Student: The target is cysteine dioxygenase from Chloroflexota.

Target sequence: MTDVNSNYSMDYFIEDVQRIMSSGSNRSSIVEQIEPLLKQVMHRNDLLQESLKVEMSDGRYSYTFFRTEDESLAITAPAFLPGRPTPVHDHLTWGVIGVYSGRQKTTRYLRIDHGESEGIAELKLYSDEILTRGATYPLIPPDDIHRIEALGDDPGISIHVLGTDLRHQKRHMFNPEDGTVEDWDGGSMMR

Starting minibinder sequence: AYFYLEYNKPLTPAEAERNDELQLRLIRAAARLVRVREAGGEDAPARDAALMADMRDLIAQLRAVNGPGFKGELSDADGPLDF

Backbone model:
């Protein structure tokens, strides 16, 4: 990060994302247009200071930059504690993920069954990479299943640009070891 | 445990520096509380209570820096997941 003349701010990024979403483009095109802009805004070292909201549940904290009231867009920065990987989970909407800090072991899966047996999902791991600052990747159903683990001693922080409010999104958790899947209500106070 | 912080106005540079310090200490206390609850042991209830008290105090200090529009909440129960 050496370009001290960059004026691309989170506010400009939010405006650009909303413009792209309003363009009538399909989900793949939206993601393709957002991804380079996300890389650009992540050049800022002071980005997290622009958040007005911080919350934490069970050691998983998140900064909020922007959410629409109709829950069609959320731009947030979840942080992952070392040694506490996420479950293997889906998002059920389009998204672009950018790695902002930390070493993040990012595991992605392809579902290879056809959903014909309740509670069963067969997954094939197809990507397992340690990603660092500046890396981005899309999540577009049905290619939206992943797991994140922060390595080392520092939290991993990612920027999430998502076409939903995950706090209210019903989705799934998967167990690749025994081939099962559960309904998951996405982080409310549910047990 | 769950906390929620919402800020409502710009801070002076001195206030911002103090706020950043307090917020980091709150995050670290919450992270340590997770580890205490996962590890358990004879001392866990006492360590839990001390960390919860520290977090309440840190939120009070954040309120003092940020003024009346600041929203700071702490709950022993977990809240929504945002990932």
């Amino acid at each position: 990060m050496t370009d001290v003349n960059s004026n691309y701010s989170m506010d400009y990024f939010i405006e650009d994302v909303q413009r792209i979403m309003s363009s009538g483009s399909n989900r793949s095109s939206i993601v393709e247009q957002i991804e380079p802009l996300l890389k650009q805004v992540m050049h800022r070292n002071d980005l997290l200071q622009e958040s007005l909201k911080v919350e934490m549940s069970d050691g998983r904290y998140s900064y909020t930059f922007f959410r629409t009231e109709d829950e069609s867009l959320a731009i947030t920065a979840p942080a992952f504690l070392p040694g506490r990987p996420t479950p293997v989970h889906d998002h059920l909407t389009w998204g672009v993920i950018g790695v902002y800090s930390g070493r993040q072991k990012t595991t992605r899966y392809l579902r290879i069954d056809h959903g014909e047996s309740e509670g069963i999902a067969e997954l094939k791991l197809y990507s397992d990479e340690i990603l660092t600052r500046g890396a981005t990747y899309p999540l577009i159903p049905p290619d939206d299943i992943h797991r994140i683990e922060a390595l080392g001693d520092d939290p991993g922080i990612s920027i999430h640009v998502l076409g939903t409010d995950l706090r209210h999104q019903k989705r799934h958790m998967f167990n690749p070891e025994d081939g099962t899947v559960e309904d998951w209500d996405g982080g409310s106070m549910m047990r | 445990a769950y906390f929620y912080l919402e800020y409502n106005k710009p801070l002076t540079p001195a206030e911002a520096e103090r706020n950043d310090e307090l917020q980091l200490r709150l995050i670290r206390a919450a992270a340590r509380l997770v580890r205490v609850r996962e590890a358990g042991g004879e001392d866990a209830p006492a360590r839990d209570a001390a960390l919860m008290a520290d977090m309440r105090d840190l939120i009070a200090q954040l309120r003092a820096v940020n003024g009346p529009g600041f929203k700071g909440e702490l709950s022993d129960a977990d809240g929504p997941l945002d990932f």

Tutor: All structures and binding effects discussed here are computed rather than measured.

Student: The binder's Phe3, in its first strand, rests against the target's Val54, Glu55 and Met56 and shares a backbone hydrogen bond with Met56. Does predicted binding rise after F3H?

Tutor: No, it is predicted to fall sharply from the starting design, which stays the incumbent. The variant has no reliable placement on the target. Histidine's polar ring may be a poor partner for nonpolar valine and methionine.

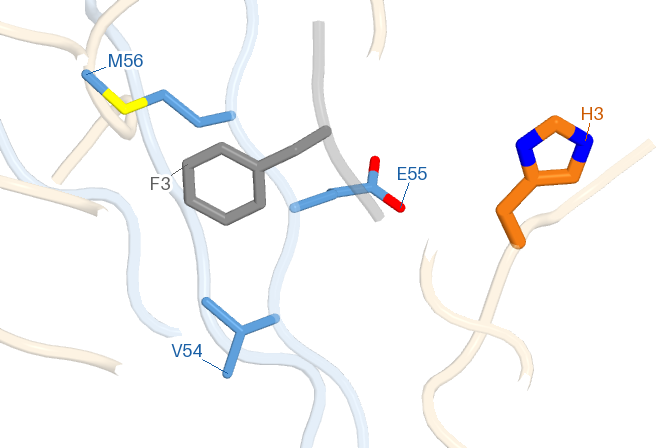
F3H is laid onto the incumbent's pose, with the old side chain gray, the new one orange, and target Val54, Glu55 and Met56 blue. The close-ups each come from a single predicted structure, whose polar contacts are dashed; some don't hold up in repeat predictions, and the text doesn't count them.

Student: F3W puts a larger aromatic ring beside those same target residues. Is it worth pursuing for binding?

Tutor: No, it is expected to bind far worse, and its position is uncertain. Tryptophan is largely nonpolar, so the trouble may be bulk next to the paired backbones.

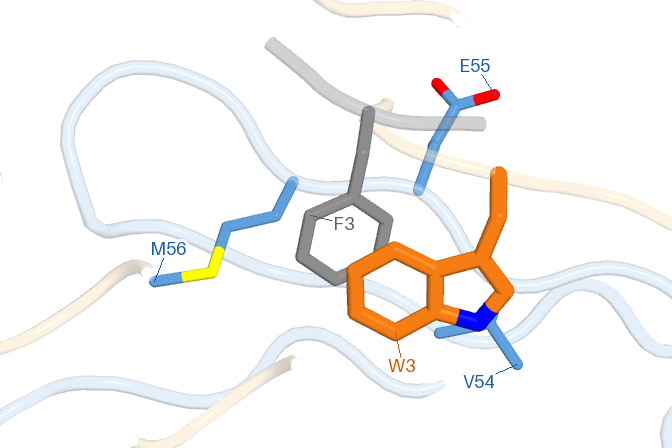
F3W is overlaid on the incumbent's pose beside target Val54, Glu55 and Met56.

Student: Pro80, in the binder's C-terminal loop, leans on the target's Arg167. After P80L, does binding go down?

Tutor: Yes, predicted binding goes down steeply, and no trustworthy complex emerges. Proline restricts the backbone, so leucine may loosen a loop that needs a particular shape.

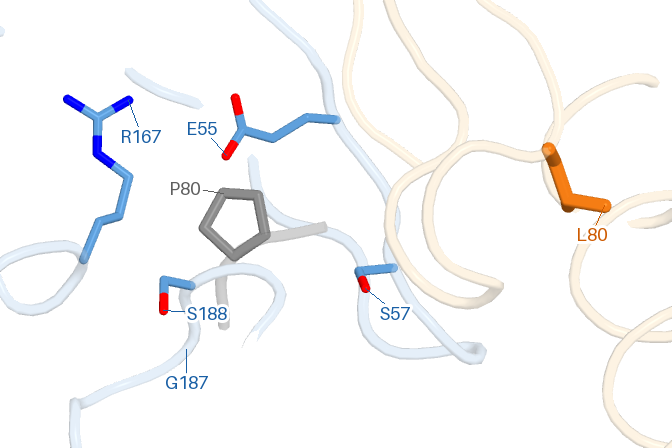
P80L is laid onto the incumbent's pose near target Glu55, Ser57 and Arg167.

Student: The binder's strand residue Leu5 touches the target's Val54 and hydrogen-bonds to it, backbone to backbone. Is L5I going to bind worse?

Tutor: Yes, far worse in the prediction, with no dependable binding geometry. Isoleucine is the same size but branches closer to the backbone, which suggests that shape matters here.

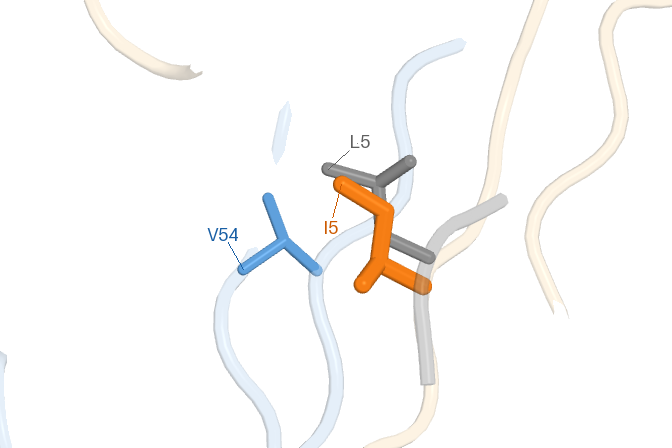
L5I is superimposed on the incumbent's pose beside target Val54.

Student: Tyr2, in the same binder strand, lies against the target's Glu55. Judge Y2R: does binding drop?

Tutor: Yes, computed binding drops a long way, and the placement is doubtful. Arginine could in principle pair with glutamate, but the flat packing surface of tyrosine may be worth more than an opposite charge.

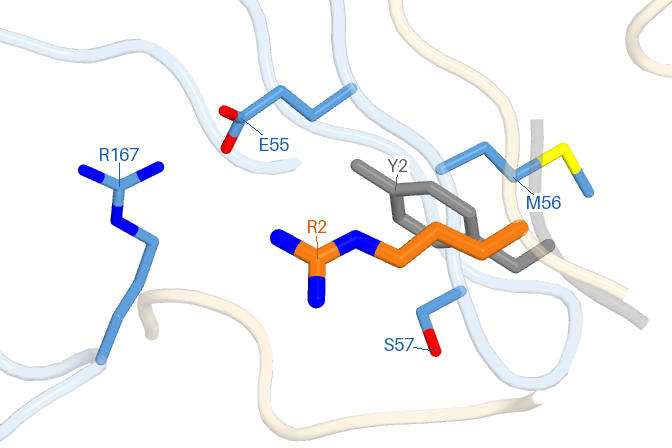
Y2R is shown with target Glu55, Met56, Ser57 and Arg167.

Student: P80H replaces the binder's loop proline, which contacts target Arg167, with an aromatic residue. Does binding rise?

Tutor: No, modelled binding falls heavily, without a convincing bound arrangement. Histidine can stack against arginine, but like leucine it lacks proline's backbone constraint, a plausible common cause.

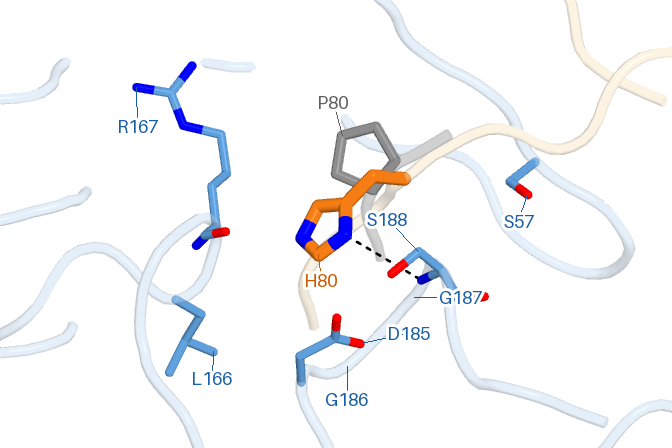
P80H appears among target Ser57, Leu166, Arg167 and Gly187.

Student: The binder's neighbouring Gly79 hydrogen-bonds through its backbone to target Ser57. Is G79F worth pursuing?

Tutor: No, it is predicted to bind worse, and its contacts cannot be trusted. Glycine permits tight turns and close approaches that a phenyl ring may obstruct.

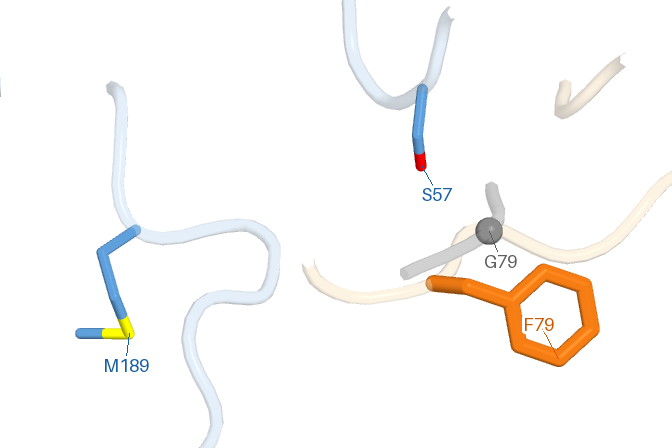
G79F is shown with target Ser57 and Met189.

Student: Ala77, also in that binder loop, only grazes the target's Met189. Does binding go down with A77L?

Tutor: Yes, predicted binding goes down. The position on the target is uncertain, so there is no evidence that leucine gains hydrophobic contact. The faint original contact does not explain the loss.

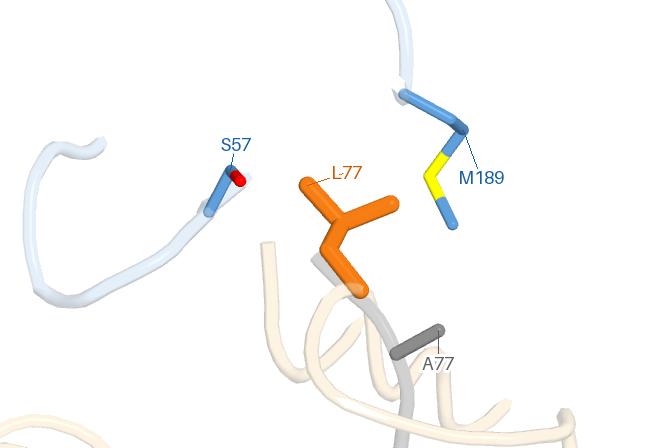
A77L is overlaid on the incumbent's pose near target Ser57 and Met189.

Student: P80Q offers a hydrogen-bonding side chain where the binder's proline meets target Arg167. Will it bind worse?

Tutor: Yes, it is expected to bind much worse, again with no reliable placement. Aliphatic, aromatic and polar replacements all lose, which points toward proline's own geometry as the useful feature.

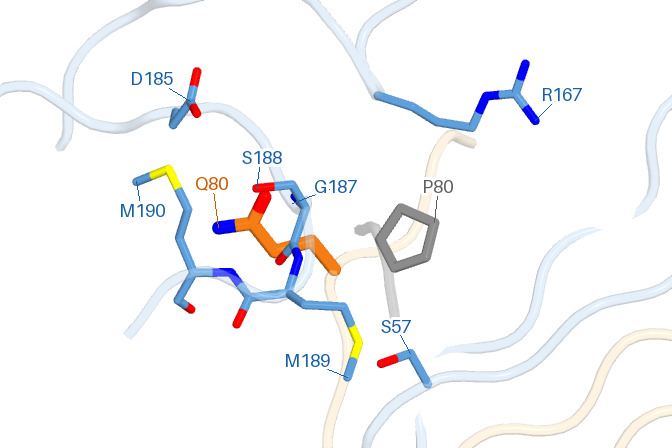
P80Q is laid onto the incumbent's pose near target Ser57, Arg167, Gly187 and Ser188.

Student: Ala30, in the binder's first helix, sits against target Met56. How do you judge A30Q: does binding drop?

Tutor: Yes, computed binding drops sharply, and the complex is poorly defined. Glutamine is probably too long or too polar for a spot where a methyl group meets methionine.

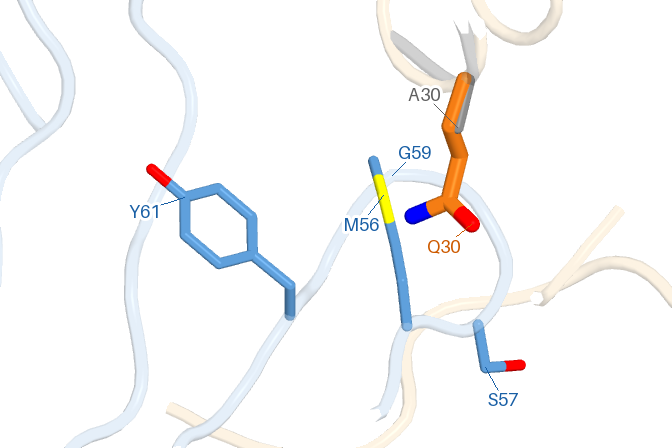
A30Q is superimposed on the incumbent's pose with target Met56, Ser57, Gly59 and Tyr61.

Student: Ile27, on the same binder helix, contacts the target's Tyr61. Does binding rise after I27L?

Tutor: No, it is predicted to fall far below the incumbent's, with no credible bound position. Moving the branch may spoil the fit against the tyrosine ring, even though hydrophobicity hardly changes.

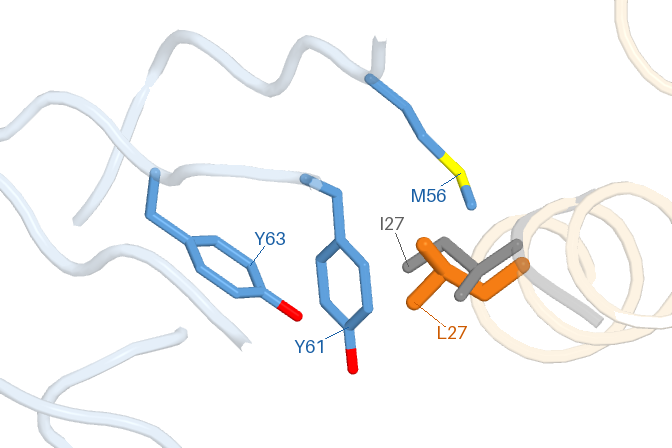
I27L is overlaid on the incumbent's pose beside target Met56, Tyr61 and Tyr63.

Student: The binder's strand residue Tyr4 lies across target Lys53 and Glu55. Is Y4S worth pursuing for binding?

Tutor: Yes, it is predicted to bind better, and this design becomes the incumbent. Ser4 only brushes the target's Lys53, Val54 and Glu55, so added contact does not explain the gain. Perhaps removing the bulky ring lets the strand settle more comfortably.

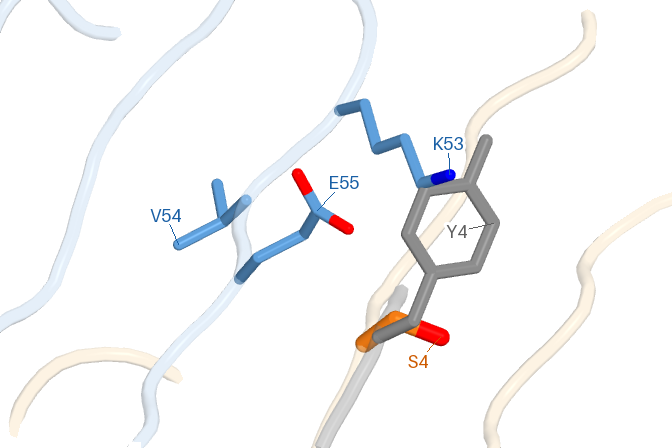
Y4S is shown with target Lys53, Val54 and Glu55.

Student: With Y4S carried forward, the binder's Phe3 touches target Met56 and keeps their backbone hydrogen bond. After F3V, does binding go down?

Tutor: Yes, modelled binding goes down greatly, and the placement becomes unreliable. Valine generally suits strands, but this design may depend on the larger ring for nonpolar contact.

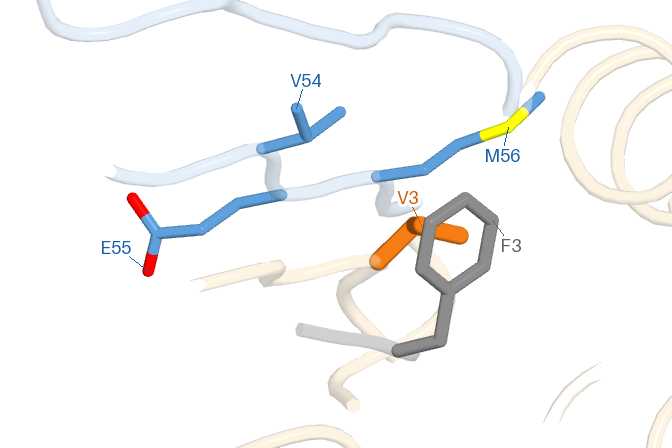
F3V is laid onto the Y4S incumbent's pose beside target Val54, Glu55 and Met56.

Student: F3Y keeps the binder's ring that touches target Met56 and adds a hydroxyl. Is that going to bind worse?

Tutor: Yes, far worse by prediction, with no clear docking arrangement. The hydroxyl may crowd its neighbours or lack a hydrogen-bond partner. Like the histidine result, this suggests that polarity is unwelcome here.

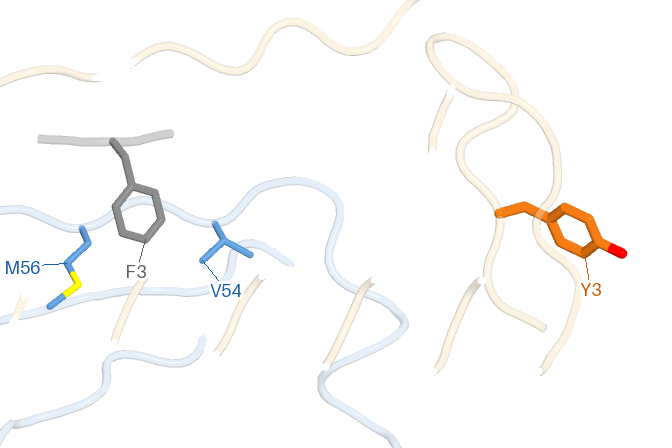
F3Y is overlaid on the incumbent's pose near target Val54 and Met56.

Student: Further along the binder's strand, Tyr7 pairs its backbone with that of target Leu52. Judge Y7F: does binding drop?

Tutor: No, predicted binding climbs, and the incumbent now carries Y4S and Y7F. Phe7 keeps the backbone hydrogen bond and also nestles against target Lys53 and Val54. Without its hydroxyl, the ring probably sits more easily against valine and the hydrocarbon part of lysine. The gain comes despite losing a salt bridge from binder Glu38 to target Arg84, and a contact between binder Leu81 and target Ser57.

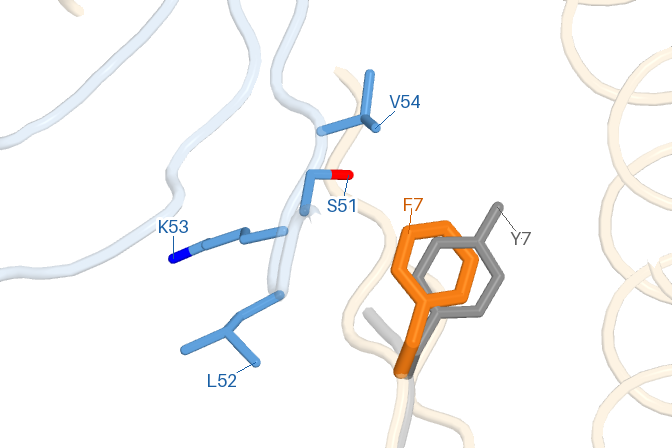
Y7F appears with target Ser51, Leu52, Lys53 and Val54.

Student: F7Q replaces that binder ring, which touches target Lys53 and Val54, with an amide side chain. Does binding rise?

Tutor: No, computed binding falls steeply, and the binder cannot be placed with confidence. Glutamine could still make the backbone bond to target Leu52, so losing the ring's packing is the likelier cause.

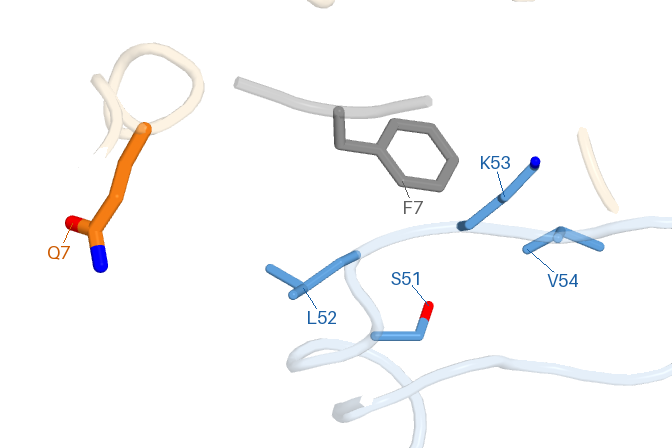
F7Q is superimposed on the incumbent's pose with target Ser51, Leu52, Lys53 and Val54.

Student: In the incumbent with Y4S and Y7F, binder Phe3 still has its packing and backbone bond with target Met56. Is F3V worth pursuing in this setting?

Tutor: Yes, here it is predicted to bind better, and it joins the incumbent. Val3 keeps both interactions with target Met56. The binder's Leu26 and Ile27 now reach that methionine too, and its Asp20 meets target Gln49. Meanwhile, binder Ala1 loses its backbone bond to target Asp58, binder Ala30 leaves target Met56, and binder Pro80 leaves target Arg167.

The two F3V designs differ only by Y7F, so the edit's effect depends on binder position 7. Possibly Phe7 anchors the strand well enough that a smaller residue at position 3 can make room for the helix to approach.

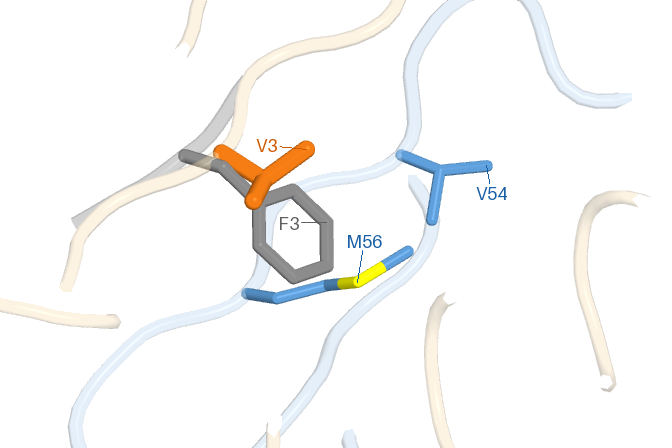
F3V is shown with target Val54 and Met56.

Student: Which design comes out best overall?

Tutor: The one combining Y4S, Y7F and F3V. It is predicted to bind far better than the start, and its interface is modelled with confidence.

Its sequence: AYVSLEFNKPLTPAEAERNDELQLRLIRAAARLVRVREAGGEDAPARDAALMADMRDLIAQLRAVNGPGFKGELSDADGPLDF

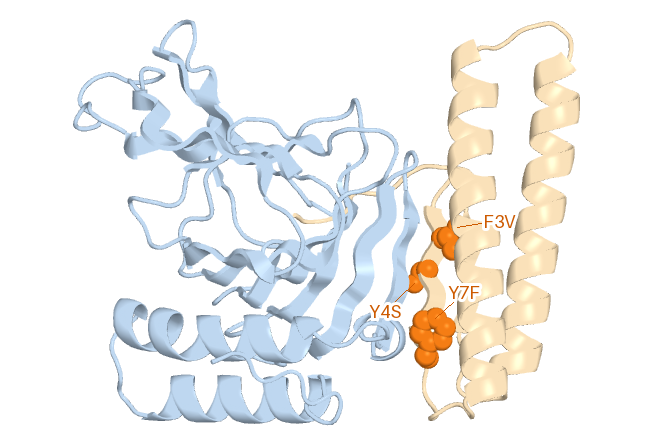
The whole final complex shows the target in pale blue and the binder in pale orange, with the side chains changed by F3V, Y4S and Y7F as orange spheres.

Student: What does this target want from a binder?

Tutor: The predictions favor a binder strand whose positions 3, 5 and 7 make backbone hydrogen bonds with the target's Met56, Val54 and Leu52, respectively. Those binder positions prefer nonpolar side chains: phenylalanine at 7, leucine at 5, and valine at 3 once Phe7 is present, with phenylalanine preferred at 3 otherwise. Small serine is favored over tyrosine at 4, while binder Tyr2 supplies packing and a hydrogen bond to target Glu55.

On the binder's helix, the favored design sets Leu26 and Ile27 against target Met56, with Ile27 also meeting target Tyr61. Binder Asp20 hydrogen-bonds to target Gln49, and position 30 stays small.

In the binder's loop, the predictions favor keeping Ala77, Gly79 and Pro80, probably for shape. Beyond them, binder Leu81 lies against target residues including Met56 and Tyr61, binder Asp82 hydrogen-bonds to the backbone of target Arg167, and binder Phe83 nestles among the target's Pro78, Phe80, Thr86, Pro87, His89 and Trp184, although no edit tests these contacts.

The predictions disfavor added polarity at binder positions 3 and 7, extra bulk at 3, 30, 77 and 79, and replacing the loop proline. Even exchanging leucine and isoleucine at 5 or 27 carries a large predicted cost in the starting design.